The target is a STAS/SEC14 domain-containing protein from the bacterium Pontibacter korlensis, and the sequence used here may represent a single domain of it.

Target sequence: MLPSETTLSYHLDLARRTIFSGWRSQTESEAYRGGMLQVADLISKNHIEYWLYNASKFTAPDLSDQAWTLEVLGPLLAETELKKIAVLVPEDVFLQAVAEGVRSKAENIFYGKIIMENFLDQQSAEDWLLSGS

The starting design is a helical minibinder of 73 residues: SEEVEELIEDIVVGFKRLLEKYGVDLQDWVEAYREAPDEAFEGFEKQLRRSGRSEEAIAIFRKALDKLVEQAQ

Structure prediction before any mutation:
């Protein structure tokens, strides 16, 4: 049996305590959750403070994945040194509204420990994310 | 269904935040939408079809915007 082909792509910039992540292709729930757990582990292990998450080509996770993200991933991230998450969202107004709704829920989990902001463009996201590094 | 209602609520909250982010006054937007809801929604509908959103997703978005306007009474 071949190893599962990973859809997660990531890059670590340890000098800036930053991880960049995204998806090579549209992912299913198992790959999504596994990839997100991998990123959380990388964040914890490498003392990452800044995360640029590229979701611009990814459709919104289904409601079960969204709940999992908020209930499982969120608390895991809250235990790390993570300070800021910049999310690249699709230009689609439907997905932008969904992403802003998710961000609103995430604020209740982070209690100001981790600041999250959505962006349409890579440069704006990087500027915001790394301005405080 | 319960799942659709949760998605509608997420969109209502999220769209209000998008209006704020773009500097659009909520009450001004609501008043304009209420005057001609079908015409106001047409632009969103076109964008969503170009993005490949299903008819179900478009209908859910319409319901969320209608609910937002109802709540702003």
């Amino acid at each position: 049996m071949l190893p599962s082909e990973t859809t997660l792509s990531y890059h670590l910039d340890l000098a800036r305590r930053t991880i960049f992540s995204g998806w090579r292709s549209q992912t299913e729930s198992e790959a999504y959750r596994g990839g997100m757990l991998q990123v959380a582990d990388l964040i914890s292990k490498n003392h990452i403070e800044y995360w640029l998450y590229n979701a611009s080509k990814f459709t919104a996770p289904d409601l079960s994945d969204q709940a999992w993200t908020l209930e499982v991933l969120g608390p895991l991230l809250a235990e790390t040194e993570l300070k800021k998450i910049a999310v690249l969202v699709p230009e689609d107004v439907f997905l932008q509204a969904v992403a802003e709704g998710v961000r609103s829920k995430a604020e209740n989990i982070f209690y100001g420990k981790i600041i999250m902001e959505n962006f349409l463009d890579q440069q704006s996201a990087e500027d915001w994310l790394l301005s405080g590094s | 269904s319960e799942e659709v209602e949760e998605l509608i609520e997420d969109i209502v909250v999220g769209f209000k935040r998008l209006l704020e982010k773009y500097g659009v006054d909520l009450q001004d937007w609501v008043e304009a939408y209420r005057e001609a809801p079908d015409e106001a929604f047409e632009g969103f509908e076109k964008q969503l079809r170009r993005s490949g959103r299903s008819e179900e997703a478009i209908a859910i978005f319409r319901k969320a915007l209608d609910k937002l306007v109802e709540q702003a009474q």

The site centers on a target helix that begins with hydrophobic Val93 and Phe94 and continues toward charged Glu100, Lys105 and Glu107. Asp92 lies in the loop just before it, with Leu63 on a neighboring helix and Glu117 and Asn118 on a nearby strand. All structures here are models, and the effects on binding are estimates that no experiment has tested. Each round makes one edit to the template, the best design so far.

The first round changes glutamine 47 to tyrosine, and predicted affinity is far lower. In the binder's third helix, Gln47 rests against the target's Val93 and hydrogen-bonds to its backbone. The variant cannot be placed reliably on the target, so its contacts are unknown, but a rigid ring may be unable to reproduce that bond.

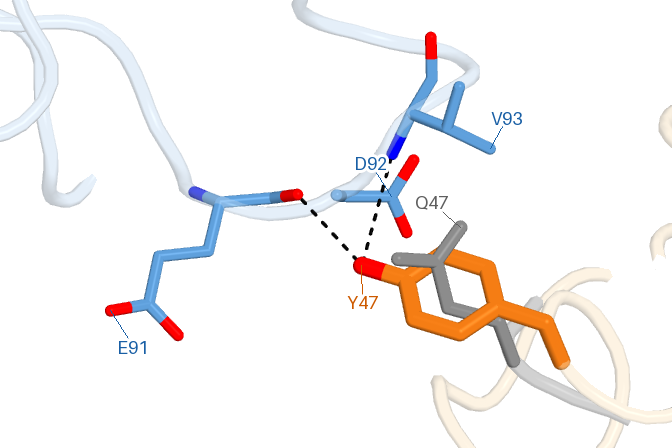
Glutamine 47 to tyrosine near the target's Glu91, Asp92 and Val93, with the old side chain in gray, the new one in orange and target residues in blue. These views use one predicted model apiece and draw its polar contacts as dashes; the discussion ignores those that don't recur across predictions.

Next comes lysine 21 to tryptophan, which ranks far worse. From the first helix, Lys21 forms salt bridges with the target's Glu100 and Glu117 and a hydrogen bond to the backbone of Asn118. No dependable model of the new complex emerges. A bulky, neutral indole is probably a poor substitute for a positive charge between acidic side chains.

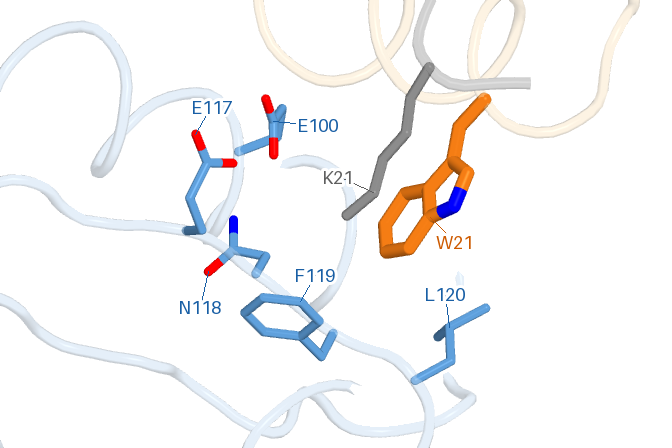
Lysine 21 to tryptophan, with the target's Glu100, Glu117 and Asn118.

With arginine 53 to tyrosine, computed binding goes down. This binder loop residue lies against the target's Asp92 and Phe94 and forms a salt bridge with the aspartate. Tyrosine touches both, but offers a neutral hydrogen bond in place of the charge pair. The binder's Phe15 gains contact with Val93, while its Leu48, Ser51 and Ala57 lose their contacts with Val93, Asp92 and Phe94, respectively. The lost salt bridge and looser packing may both contribute.

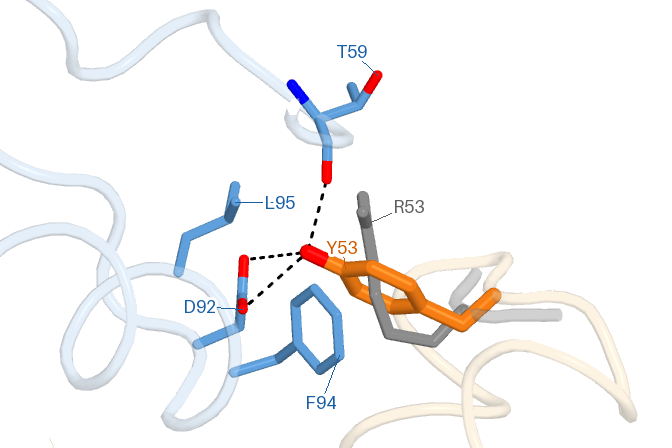
Arginine 53 to tyrosine, with the target's Thr59, Asp92 and Phe94.

Changing phenylalanine 61 to tyrosine gives a design expected to be a much weaker binder. Phe61, in the fourth helix, nestles against the target's Val93 and Phe94. The variant's binding position is uncertain, but the only chemical addition is a hydroxyl, which may lack room or a hydrogen-bonding partner in these nonpolar surroundings.

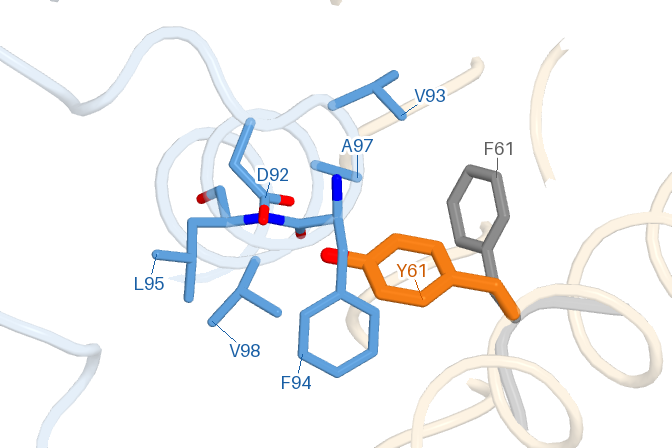
Phenylalanine 61 to tyrosine, laid onto the earlier design's pose, near the target's Val93, Phe94 and Ala97.

The fifth round takes leucine 18 to phenylalanine, and computed binding falls sharply. Leu18 extends from the first helix to meet the target's Gln96, Ala97 and Glu100. Again the modeled complex is too uncertain to read. Both side chains are hydrophobic, so size or shape is the likelier problem.

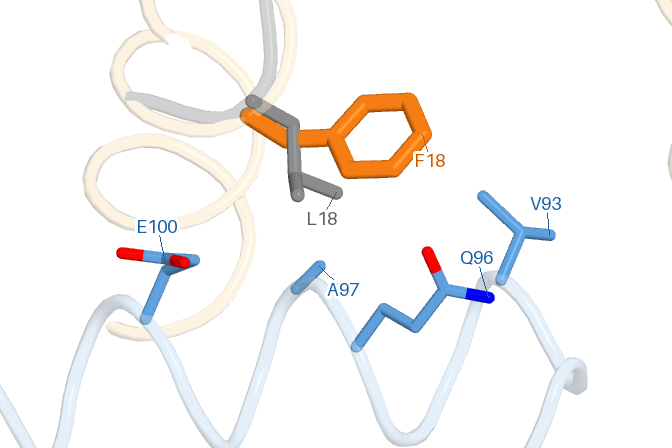
Leucine 18 to phenylalanine, with the target's Gln96, Ala97 and Glu100.

Glutamine 47 to methionine ranks far worse than the template. Methionine is flexible and close to glutamine in size, yet it too yields no trustworthy placement. Both replacements tried here remove the amide, which suggests that its hydrogen bond to the target's Val93 backbone matters in this template.

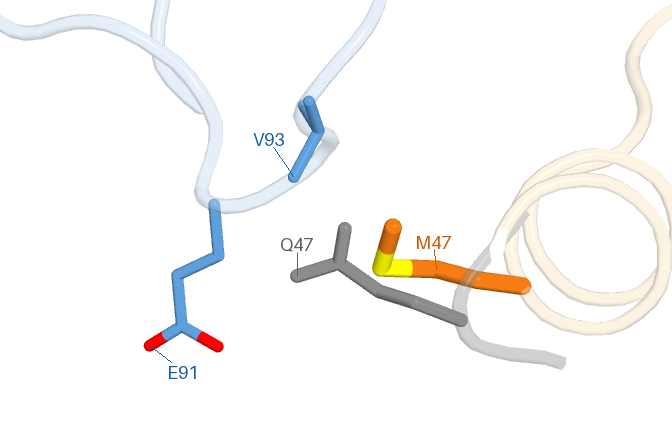
Glutamine 47 to methionine, with the target's Glu91 and Val93.

When the edit is aspartate 10 to leucine, predicted affinity is higher. Asp10, in the first helix, forms a salt bridge with the target's Lys105. Leucine gives this up and settles against Gly101 and Lys105. Glycine leaves a patch of helix surface uncovered, and lysine has a long hydrocarbon stem, so covering them may be worth more than an exposed charge pair. Leu10 enters the template.

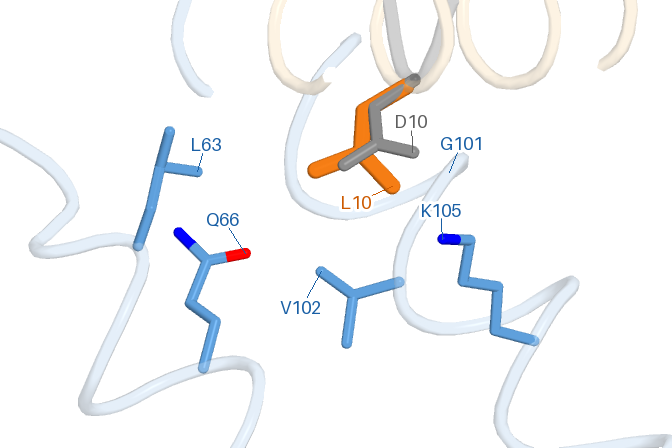
Aspartate 10 to leucine, with the target's Gly101, Val102 and Lys105.

Serine 51 to valine leaves computed binding about level. Either side chain touches the target's Asp92 from the third helix, although with valine the binder's Arg53 loses contact with Phe94. The serine hydroxyl appears dispensable here, but valine brings no advantage and Ser51 stays.

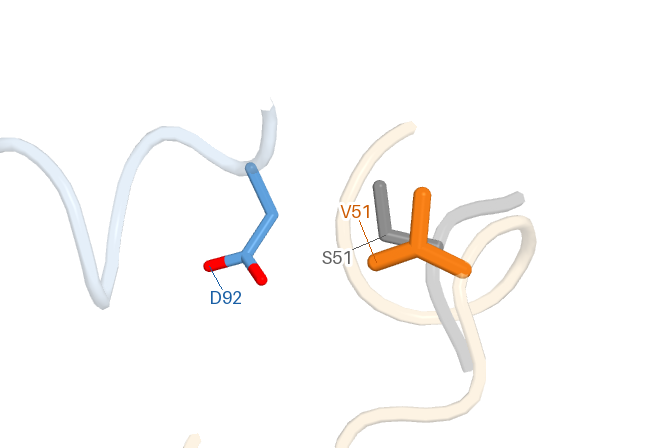
Serine 51 to valine, beside the target's Asp92.

In the ninth round, leucine 10 to tyrosine, predicted affinity is essentially unchanged. The ring keeps the contacts with the target's Gly101 and Lys105 and also reaches Leu63 and Val102, while the binder's Gln47 gains a hydrogen bond to the backbone of Glu91. The position evidently has room for a larger residue, but wider contact need not improve a design. The template keeps leucine.

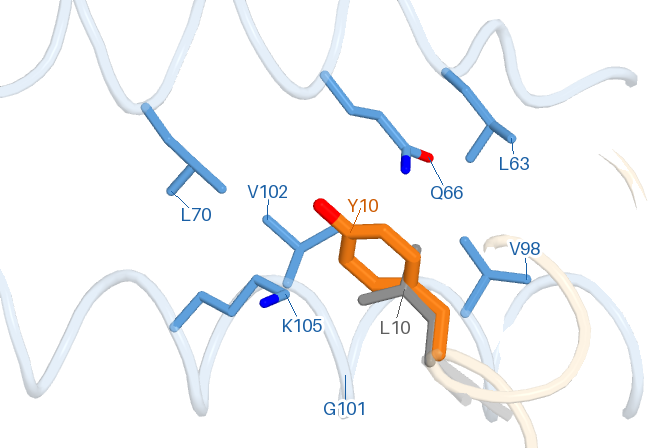
Leucine 10 to tyrosine, with the target's Leu63, Gly101, Val102 and Lys105.

Changing phenylalanine 44 to leucine makes computed binding go up. Both residues only graze the target's Val93 from the third helix, and the differences appear elsewhere. The binder's Leu7 now meets Phe94 and its Phe61 meets Ala97, while its Ile11 loses touch with Val98. The smaller side chain may let the binder's helices sit differently around the target helix. This edit is carried forward alongside Leu10.

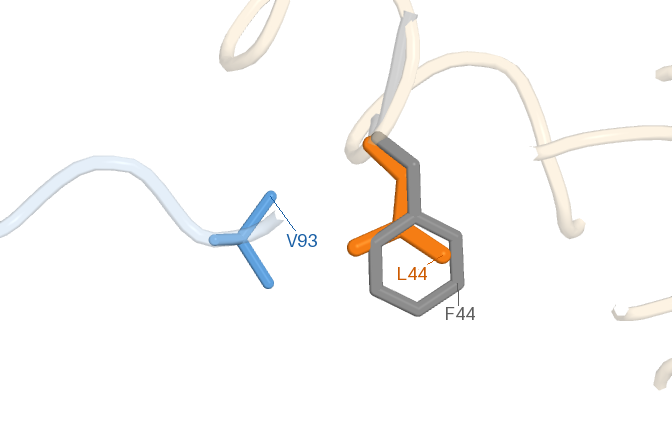
Phenylalanine 44 to leucine, near the target's Val93.

Serine 51 to alanine is expected to give a weaker binder. Alanine still touches the target's Asp92, but the binder's Leu7 and Phe61 lose their new contacts with Phe94 and Ala97, and its Lys21 loses the salt bridge to Glu117. Since valine was tolerated in the previous template, reduced bulk is a more plausible cause than the missing hydroxyl. Ser51 is retained.

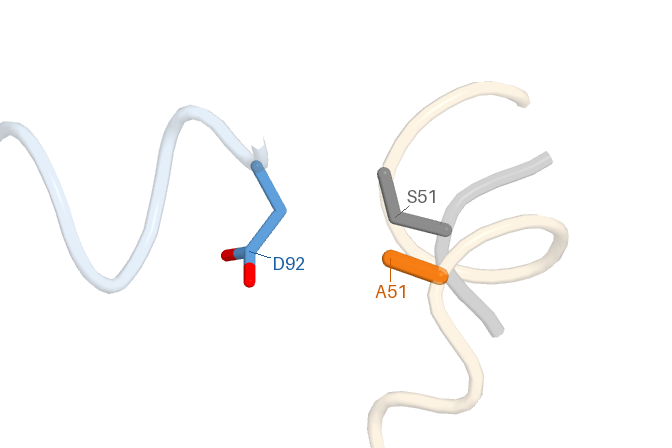
Serine 51 to alanine, beside the target's Asp92.

The twelfth round returns leucine 10 to aspartate, and the design ranks far worse. The salt bridge to the target's Lys105 reappears, and the binder's Glu6 also pairs with that lysine. However, leucine's cover over Gly101, Val102 and Lys105 is gone, as are the contacts of the binder's Leu7 with Phe94 and Phe61 with Ala97. With or without Leu44, position 10 seems better served by nonpolar bulk than by this charge pair, and leucine stays.

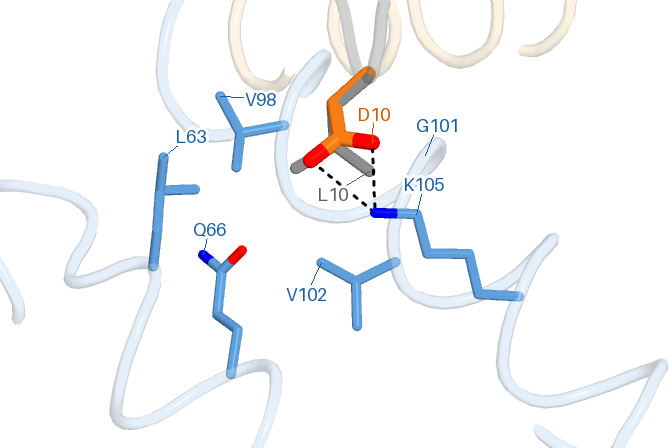
Leucine 10 to aspartate, with the target's Gly101, Val102 and Lys105.

For alanine 57 to glutamate, predicted affinity is higher. This fourth-helix position lies against the target's Phe94 before and after the edit, and the binder's Gln47 stops leaning on Val93. Glutamate's methylene groups may offer the ring more surface than alanine does, but no new salt bridge to the target appears, and the contacts do not settle the cause. The template takes on Glu57.

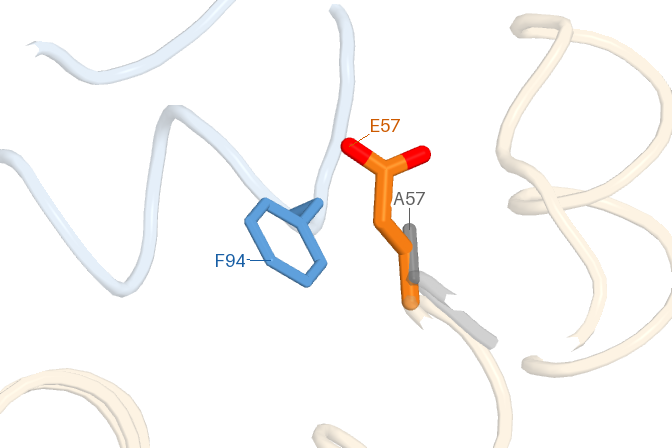
Alanine 57 to glutamate, beside the target's Phe94.

Glutamate 5 to glutamine ranks about the same as the template. Neither residue makes lasting contact with the target from this early part of the first helix, which probably explains why removing the charge matters little. The edit is not kept.

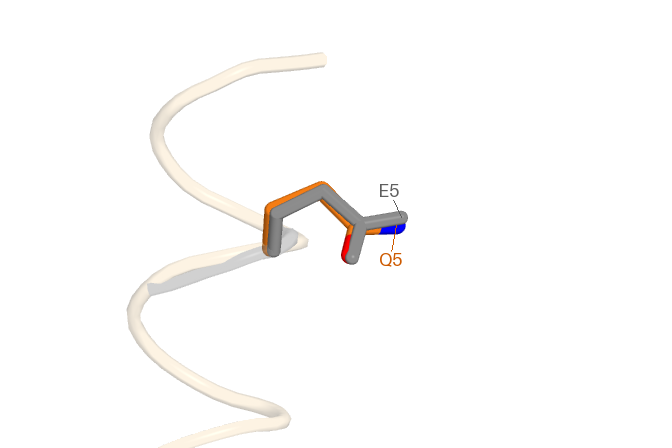
Glutamate 5 to glutamine, with no target residue close enough to be drawn.

With glutamate 9 to arginine, computed binding holds steady. This first-helix position does not engage the target with either charge. The binder's nearby Glu6 gains a salt bridge to the target's Lys105, but without apparent benefit, and Glu9 remains.

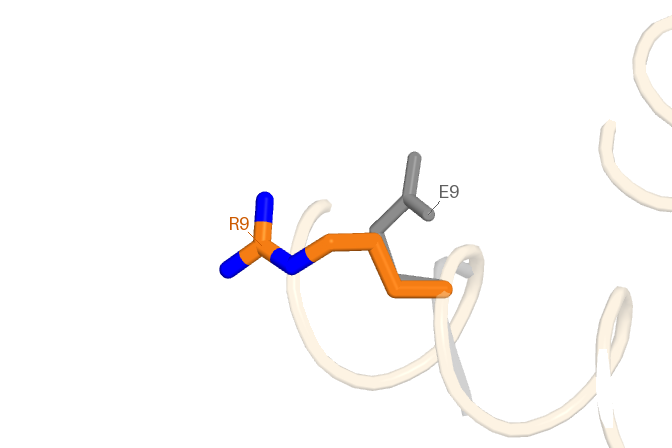
Glutamate 9 to arginine, with no target residue close enough to be drawn.

Glutamate 35 to lysine makes no appreciable difference to predicted affinity. The residue sits in the second helix and has no persistent contact with the target in either form, so the reversed charge presumably finds little to attract or repel. The template is unchanged.

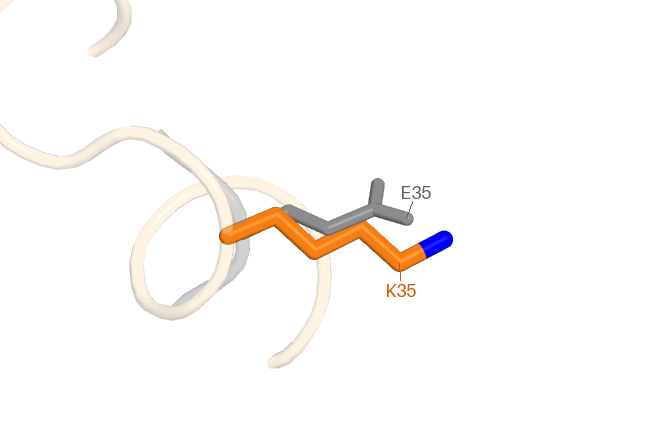
Glutamate 35 to lysine, with no target residue close enough to be drawn.

The best design overall combines aspartate 10 to leucine, phenylalanine 44 to leucine and alanine 57 to glutamate. It ranks far better than the starting design, and its interface is modeled with confidence.

Final sequence: SEEVEELIELIVVGFKRLLEKYGVDLQDWVEAYREAPDEAFEGLEKQLRRSGRSEEEIAIFRKALDKLVEQAQ

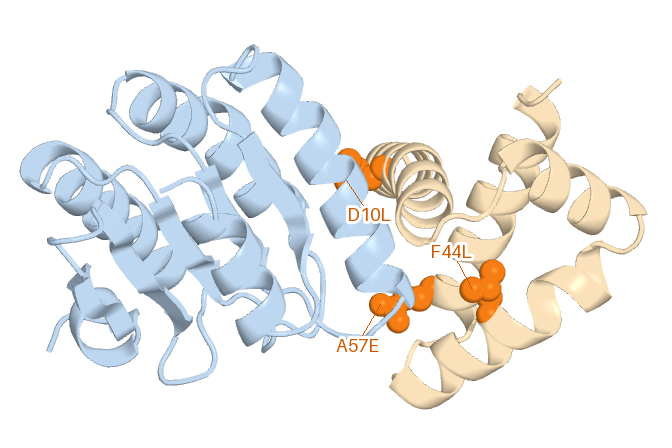
The whole final complex, with the target in pale blue, the binder in pale orange and side chains that differ from the start as orange spheres.

The predictions favor a binder that surrounds the target's Val93 and Phe94 with closely fitted nonpolar side chains. The binder's Leu48 and Phe61 meet both residues, while Leu7, Ile11, Arg53 and Glu57 also contact Phe94. Farther along the target helix, Leu18 fits against Gln96, Ala97 and Glu100, and position 10 does best with leucine or tyrosine over Gly101, Val102 and Lys105. At the margins, leucine is preferred to phenylalanine at 44, glutamate to alanine at 57, and serine to alanine at 51.

The target's acidic residues are met by positive side chains on the binder: Lys21 for Glu100 and Glu117, Arg53 for Asp92, and Arg17, which was never varied, for Glu100 and Glu107. The predictions argue against replacing Lys21 or Arg53 with aromatics, enlarging Leu18 to phenylalanine, adding a hydroxyl to Phe61, or placing aspartate at 10. Gln47 is also best left alone, since both replacements fared badly in the starting design, although it has no regular target contact in the final model. Changing the charge at binder positions 5, 9 and 35, which do not engage the target, is expected to achieve little.